Designing a minibinder for a peptidase M1 domain protein

How can a small helical protein cover a surface that mixes greasy side chains with positive charges? Nonpolar patches need partners of matching shape, while arginines and lysines need water or polar partners nearby. This is the problem posed by a largely helical site on the peptidase M1 membrane alanine aminopeptidase domain-containing protein of a Planctomycetaceae bacterium.

Target sequence: MDMFDSITYAKGGCVLHMLRGLLGEEGWWKGIRIYVAKHKFQVVETDDFRKAMEEATGKDLKWFFDQWLYKAGHPELKVRWHYEDADKTVRVKVEQTQKTNEQTPLFRLPTTLELTEAVGRSRVVPIVIDGTNQEFVIPAEIKPRMVQIDPNCWMVKELDFEKTAEENLFQLQHASCVICRVNAARAVRN

Starting binder, 66 residues: MSEEELEQYKRRSYEFAEELAEAFKELIEEEDDEEEKEEIRKIFRRLLKMFLNFPDDVLDAFEKRL

Folding the sequences together gives this model.
């Protein structure tokens, strides 16, 4: 069906996966039950799925569906971090580098940063990427060994996260997401 | 988009379809009426087609498991 040309085979599954992450497991399955209950024996429209998810969670999801279903492309993120010892902050700079036009937007990306001080000592900070260039300032008494963005790889993206060799080795050994470990392995080889 | 990222995204689509199938099996088992069960199977197929763009033979295989 040509209506689905805005969602490639690979992108579509990831969009639903991101939606499930955005809504949480409880909200996601509640929305599925509402959708099924309301649409047995009925002709359904594309918006009906969004409306079921909105009913289940109380969230406004038009931005998500417009961005991921009706636009092309995906986010391309350039990320850097450093520790500012003078004020005890982690500073994470994020740039969206994809070429923006009528078919490929500047994306709104709710996600998380994970700051790892030591093995088993991490904290997760929610952020929203919604600009071309943004800086996130996070209080941190100790310089982290590793900073990750989207640490469980929920987001469809291309990621250029410039890190030191030491940081990449730590990430290779300790990141929970396979893709994050693969990315660290590539960075160490280069 | 790298070949590895594309393959990961394809794998996620199949894993998602598997999880959705398991959830839909539960929804179907909650119904007593065979006509309502069939409507739930149609909803499952529609979701896979709308969002995952699976070919009809893959959709048929998933639907038969319900």
């Amino acid at each position: 069906m040509d209506m689905f040309d805005s969602i490639t085979y690979a992108k579509g599954g990831c969009v639903l996966h991101m939606l499930r992450g955005l809504l949480g497991e409880e909200g996601w399955w509640k929305g599925i039950r509402i959708y099924v209950a309301k649409h047995k024996f009925q002709v359904v429209e594309t918006d009906d799925f969004r409306k079921a998810m909105e009913e289940a969670t109380g969230k406004d999801l038009k931005w998500f569906f417009d961005q991921w279903l009706y636009k092309a492309g995906h986010p391309e993120l350039k990320v850097r971090w450093h520790y500012e010892d003078a004020d005890k902050t982690v500073r994470v700079k994020v740039e969206q580098t994809q070429k923006t036009n009528e078919q490929t937007p500047l994306f709104r990306l709710p996600t998380t940063l994970e700051l790892t001080e030591a093995v088993g000592r991490s904290r997760v900070v929610p952020i929203v990427i919604d600009g071309t260039n943004q800086e996130f300032v996070i209080p941190a008494e100790i310089k982290p060994r590793m900073v990750q963005i989207d640490p469980n790889c929920w987001m469809v993206k291309e990621l250029d996260f410039e890190k030191t060799a030491e940081e990449n080795l730590f990430q290779l050994q300790h990141a929970s997401c396979v893709i994050c470990r693969v990315n660290a392995a590539r960075a160490v080889r280069n | 988009m790298s070949e590895e990222e594309l393959e990961q995204y394809k794998r996620r689509s199949y894993e998602f379809a598997e999880e959705l199938a398991e959830a839909f099996k539960e929804l179907i088992e909650e119904e007593d009426d065979e006509e309502e069960k069939e409507e739930i199977r149609k909803i499952f197929r529609r979701l896979l087609k709308m969002f995952l763009n699976f070919p009809d033979d893959v959709l048929d295989a998933f639907e038969k498991r319900l």

All structures, and whether each mutation raises or lowers binding, are computational predictions unchecked by experiment. Each mutant is compared with the working design, the best sequence so far, which is initially the starting binder.

Problem. Binder Y9, in helix 1, rests against target A10 and C14. What does Y9I do?

Solution. The mutant is expected to be a weaker binder, so tyrosine stays. Isoleucine still touches A10 and C14, but binder S13 loses its hydrogen bond to the backbone of target G13. A shorter side chain without the ring may seat this part of the helix less well.

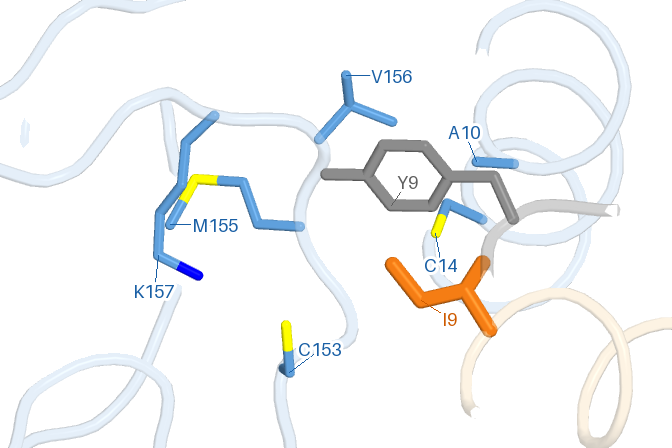
Y9I near target A10, C14 and M155 to K157, with the old side chain gray, the new one orange and target residues blue. Dashes in these pictures mark polar contacts in a single prediction; the discussion ignores those that don't recur across predictions.

Problem. Binder L48, in helix 2, has no lasting contact with the target. How does L48F fare?

Solution. It is expected to be a stronger binder and becomes the working design. F48 makes no lasting contact either. Elsewhere, binder M1 gains contact with target I7 and E158, and binder E5 hydrogen-bonds to target N183, while binder Y9 and L20 leave target A10 and W29, respectively. The larger ring may act indirectly, by adjusting how the binder's helices sit.

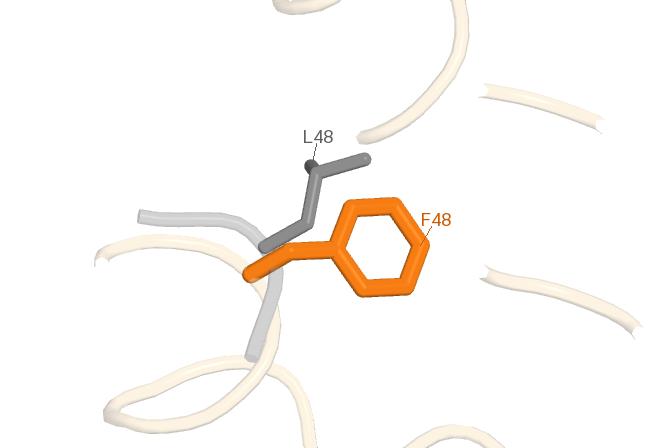
L48F, with no target residue near enough to be drawn.

Problem. Binder I43, in helix 2, lies against target Y35, V36 and K40. What follows from moving its branch point with I43L?

Solution. Predicted binding is about the same, and I43 stays. Leucine keeps those partners and adds target H39, but other contacts go, including that of binder L47 with target Y35. The spot seems to accept either aliphatic shape.

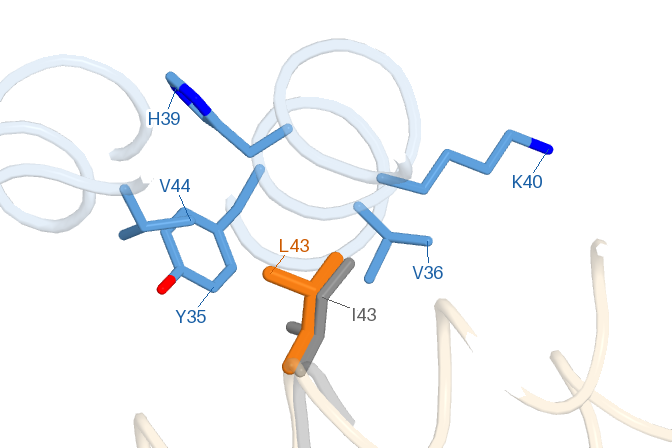
I43L among target Y35, V36, H39, K40 and V44.

Problem. Binder L6, in helix 1, touches target S6 and I7. What is the effect of L6V?

Solution. The mutant is expected to be a comparable binder and is not carried forward. The shorter valine reaches S6 but not I7, which suggests that the lost contact contributes little.

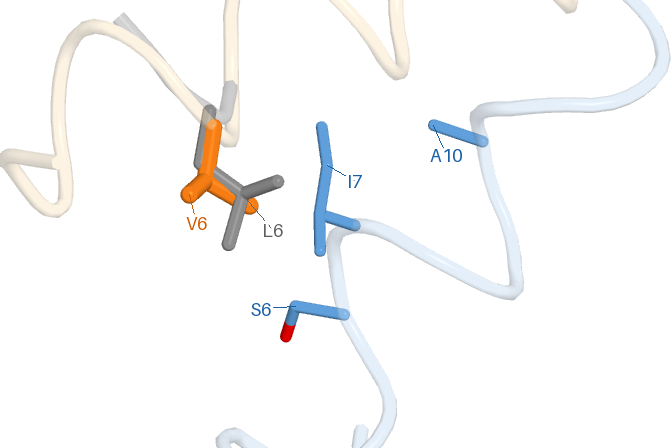
L6V beside target S6, I7 and A10.

Problem. Binder Y14, in helix 1, only grazes the target's Y9. What happens when Y14F removes its hydroxyl?

Solution. Expected binding is essentially unchanged, and the working design stands. Phenylalanine settles more fully against target Y9, while the binder's own Y9 loses contact with target I7. The hydroxyl appears dispensable.

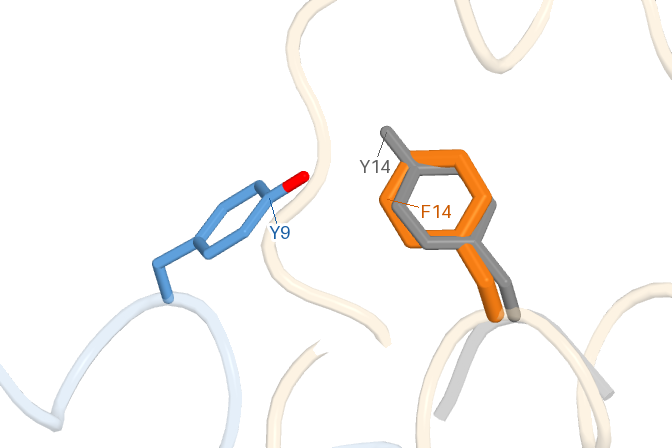
Y14F beside target Y9.

Problem. Binder F54, in a loop after helix 2, leans on target Y9. Does adding a hydroxyl through F54Y matter?

Solution. The two versions are predicted to bind about equally, so F54 remains. Tyrosine only brushes target Y9, implying that close contact between these rings is not crucial.

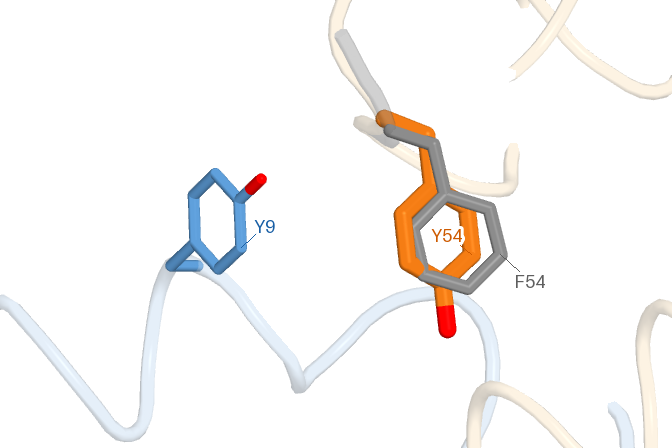
F54Y beside target Y9.

Problem. Binder E35, in helix 2, lies against F41 in a target loop. How does the nonpolar substitution E35I compare?

Solution. It is expected to be a similar binder and is set aside. Isoleucine also touches F41, while binder E4 and Y9 lose target V182 and I7, respectively. Glutamate's methylene groups may already supply what the ring needs from this position.

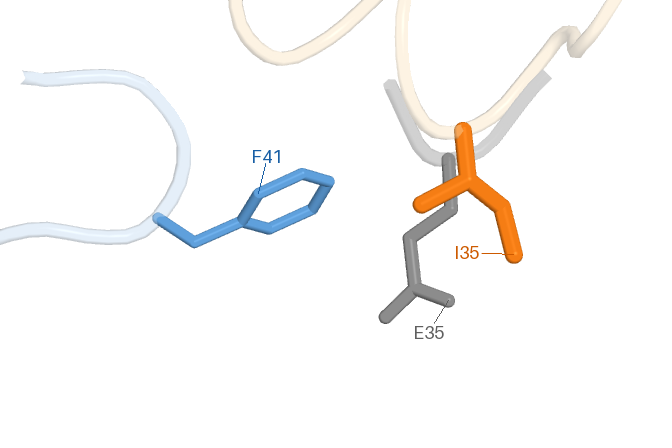
E35I next to target F41.

Problem. E35W puts a large aromatic group in place of the same binder glutamate beside target F41. What results?

Solution. Predicted binding holds level, and E35 stays. Tryptophan contacts F41 without finding another partner, and binder Y9 again loses target I7. The extra surface apparently goes unused.

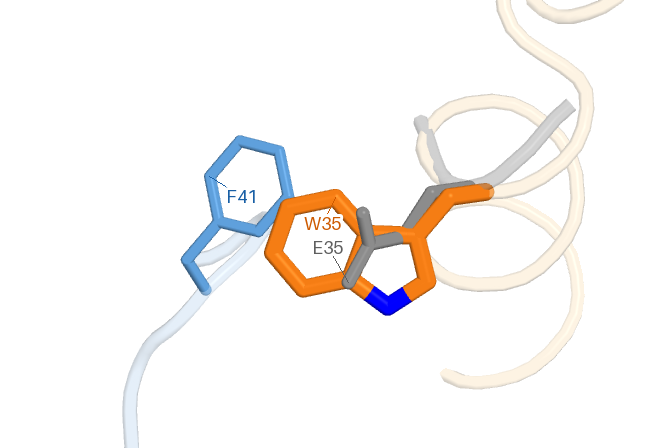
E35W next to target F41.

Problem. Binder F16, in helix 1, sits among target L16, H17, R20 and W28. What does F16M do?

Solution. This mutant is expected to be a stronger binder, so F16M joins L48F in the working design. Methionine retains target L16, H17 and W28, gives up R20 and reaches G13. A few contacts elsewhere disappear, including the hydrogen bond from binder E5 to target N183. A flexible, unbranched chain plausibly fits the space over the glycine better than a rigid ring does.

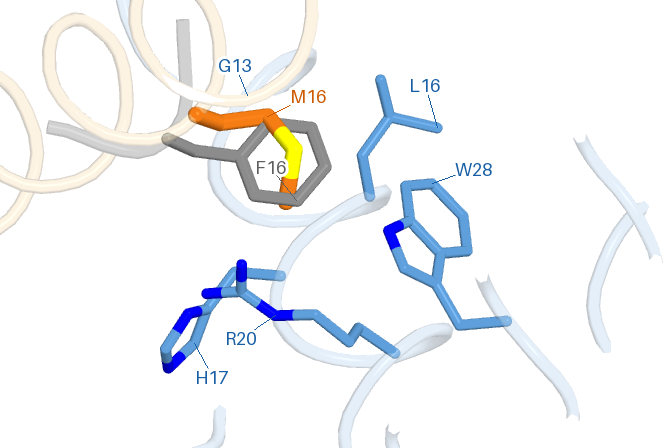
F16M among target G13, L16, H17, R20 and W28.

Problem. M1, at the binder's amino terminus, touches target I7, H74 and E158. How does M1D change things?

Solution. A weaker binder is expected, and methionine is kept. Aspartate abandons those partners for a salt bridge with target R186, while binder E4 loses its own bridge to that arginine. Among other shifts, binder M16 leaves target G13. The mutation probably sacrifices useful packing merely to exchange one salt bridge for another.

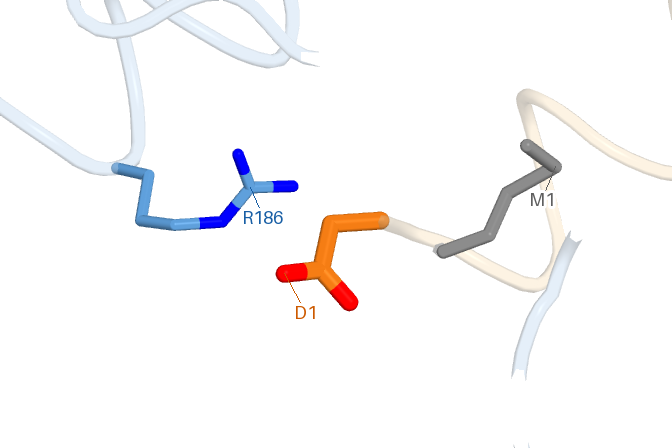
M1D near target R186, with the old binder superimposed on the new pose.

Problem. In the present working design, binder Y14 has no persistent target contact. What does Y14F do in this background?

Solution. It is expected to be an equivalent binder, so Y14 remains. Phenylalanine makes no persistent contact either, consistent with a hydroxyl that has little role at the interface.

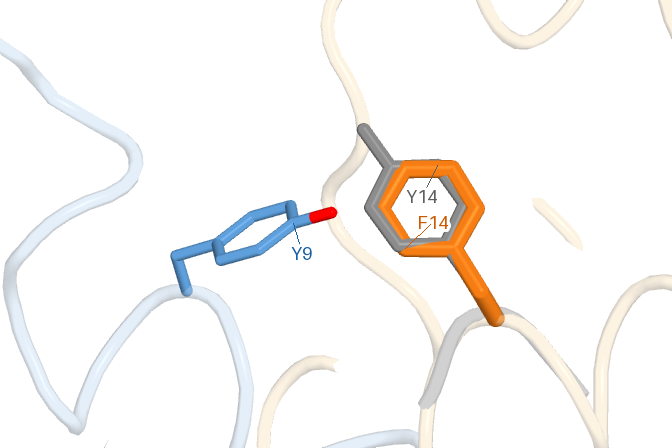
Y14F with target Y9 nearby.

Problem. Binder E19, in helix 1, forms a salt bridge with target R20. What comes of neutralizing it with E19Q?

Solution. Modelled binding stays about the same, and the mutation is not adopted. Glutamine hardly reaches R20, but binder S2 now touches target R186 and binder E5 hydrogen-bonds to target N183. These gains may compensate, or the bridge may be worth little in competition with water.

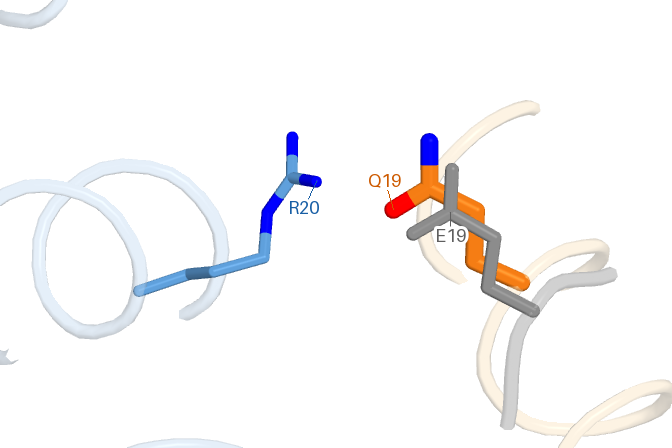
E19Q beside target R20.

Problem. E35D shortens the binder's acidic side chain that touches target F41. How does this mutant fare?

Solution. No clear change in binding is predicted, and E35 is retained. Aspartate still reaches F41, so the contact seems undemanding about length.

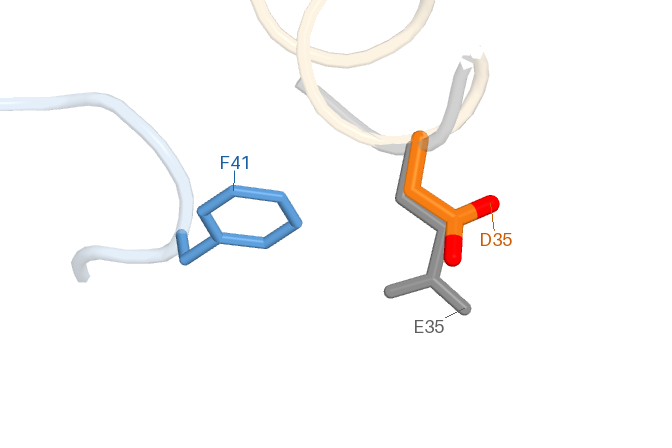
E35D next to target F41.

Problem. Binder L47, in helix 2, contacts target F49. What is the effect of L47V?

Solution. The mutant is expected to bind about as well, leaving the working design unchanged. Valine touches target Y35 as well as F49, and binder M50 also reaches F49. Among other changes, binder M16 loses target G13 and W28, so gains and losses may cancel.

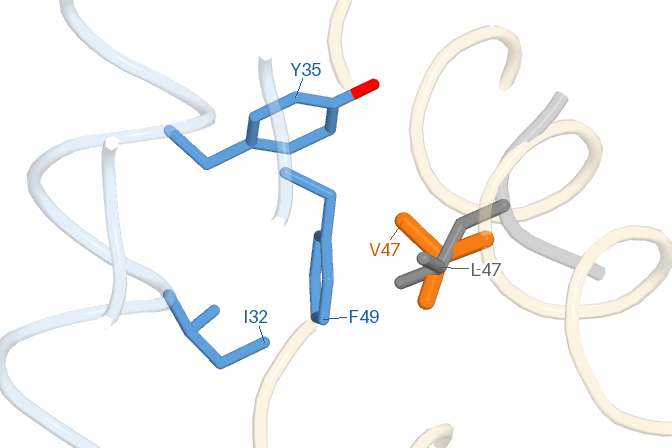
L47V near target I32, Y35 and F49.

Problem. Binder Y9 now lies against target I7, C14 and V156 and hydrogen-bonds to the backbone of target M155 and K157. What does Y9E do?

Solution. The result is expected to be a weaker binder, and Y9 stays. Glutamate keeps only the C14 contact, and binder M1 and L6 both lose target I7. Together with Y9I, this suggests that the site favors tyrosine's combination of a broad ring and a hydroxyl able to reach the target backbone.

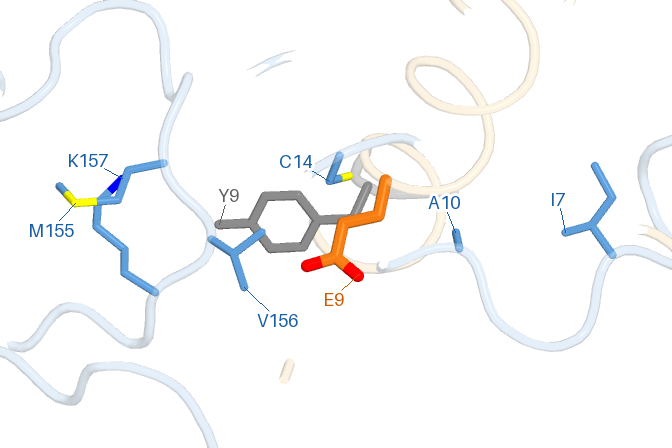
Y9E among target I7, A10, C14, M155, V156 and K157.

Problem. E35M replaces the binder glutamate touching target F41 with a flexible, uncharged side chain. What follows?

Solution. A binder of similar strength is expected, and the mutation is left out. Methionine touches F41 just as glutamate, isoleucine, tryptophan and aspartate do. Neither charge nor size seems to count for much here.

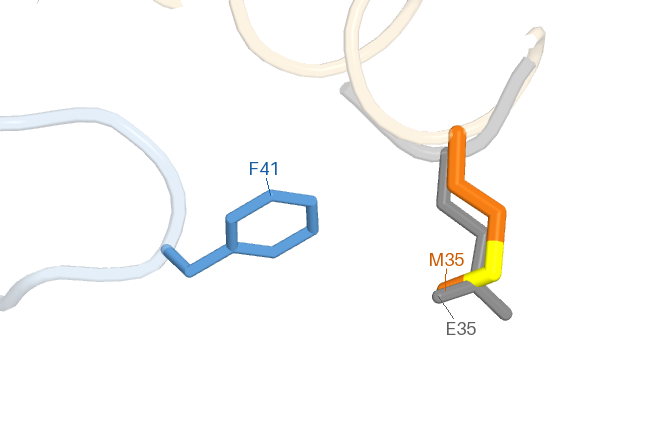
E35M next to target F41.

Problem. Binder E39, in helix 2, rests against target K40 and F41 and hydrogen-bonds to the F41 backbone. What does the charge reversal E39R do?

Solution. It is expected to give a weaker binder, so E39 is kept. Arginine touches target H39 and K40 and hydrogen-bonds to the backbone of target V36 and H39, but loses F41. Binder E31 and E36 also lose their salt bridges with K40, and binder E35 leaves F41. A positive charge beside the lysine probably disrupts the acidic cluster around it.

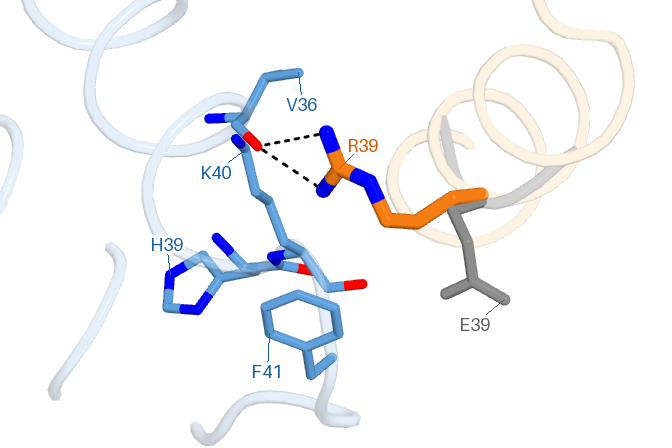
E39R among target V36, H39, K40 and F41.

Problem. L47S puts a small polar residue where the binder's leucine meets target F49. How does it compare?

Solution. Predicted binding is much the same, and L47 remains. Serine trades the F49 contact for a hydrogen bond to target Y35. Elsewhere, binder E5 and K10 gain hydrogen bonds to the target, while binder F51 leaves target L16. The new polar contacts may offset the lost packing.

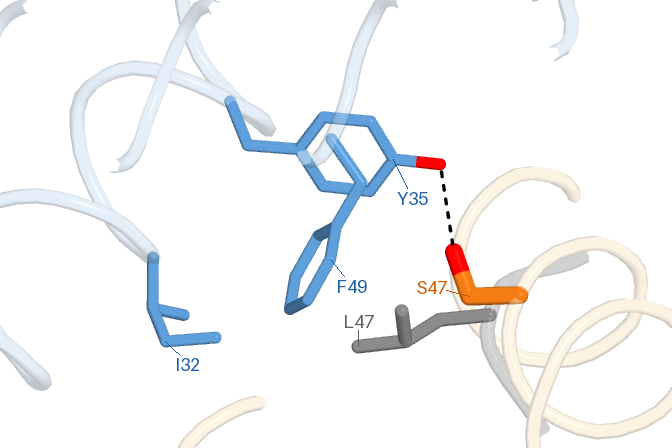
L47S near target I32, Y35 and F49.

The best design overall carries L48F and F16M. It is expected to be a far stronger binder than the starting sequence, and its interface is modelled with confidence.

Final sequence: MSEEELEQYKRRSYEMAEELAEAFKELIEEEDDEEEKEEIRKIFRRLFKMFLNFPDDVLDAFEKRL

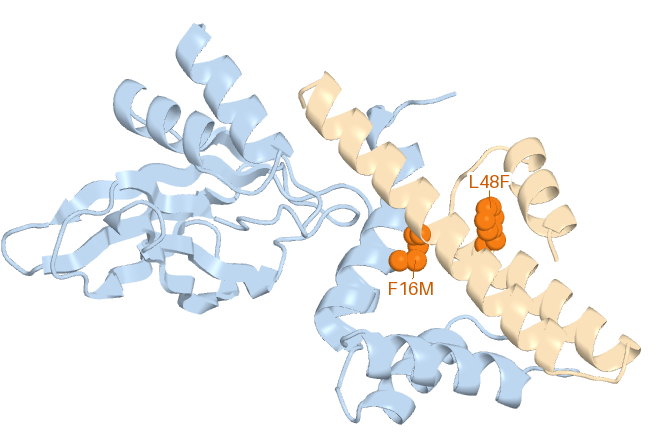
The final complex, with the target pale blue, the binder pale orange and the side chains changed by F16M and L48F as orange spheres.

What does this target want from a binder? On helix 1, the predictions favor tyrosine at position 9, which combines nonpolar contact with hydrogen bonds to the backbone of target M155 and K157. At position 16 they prefer methionine to phenylalanine, fitted against target G13, L16, H17 and W28. They also prefer methionine to aspartate at position 1.

On helix 2, the predictions favor glutamate at position 39, which surrounds target K40 together with binder E31 and E36. They favor phenylalanine at position 48, although direct contacts do not explain why. Binder F24, L27, I40 and F51 add nonpolar contacts in the model, but no mutation tests their importance.

Binder positions 6, 14, 19, 35, 43, 47 and 54 tolerate the substitutions tried without a predicted gain. The changes to avoid, by these predictions, are isoleucine or glutamate at position 9, aspartate at position 1, and arginine at position 39, next to the target's lysine.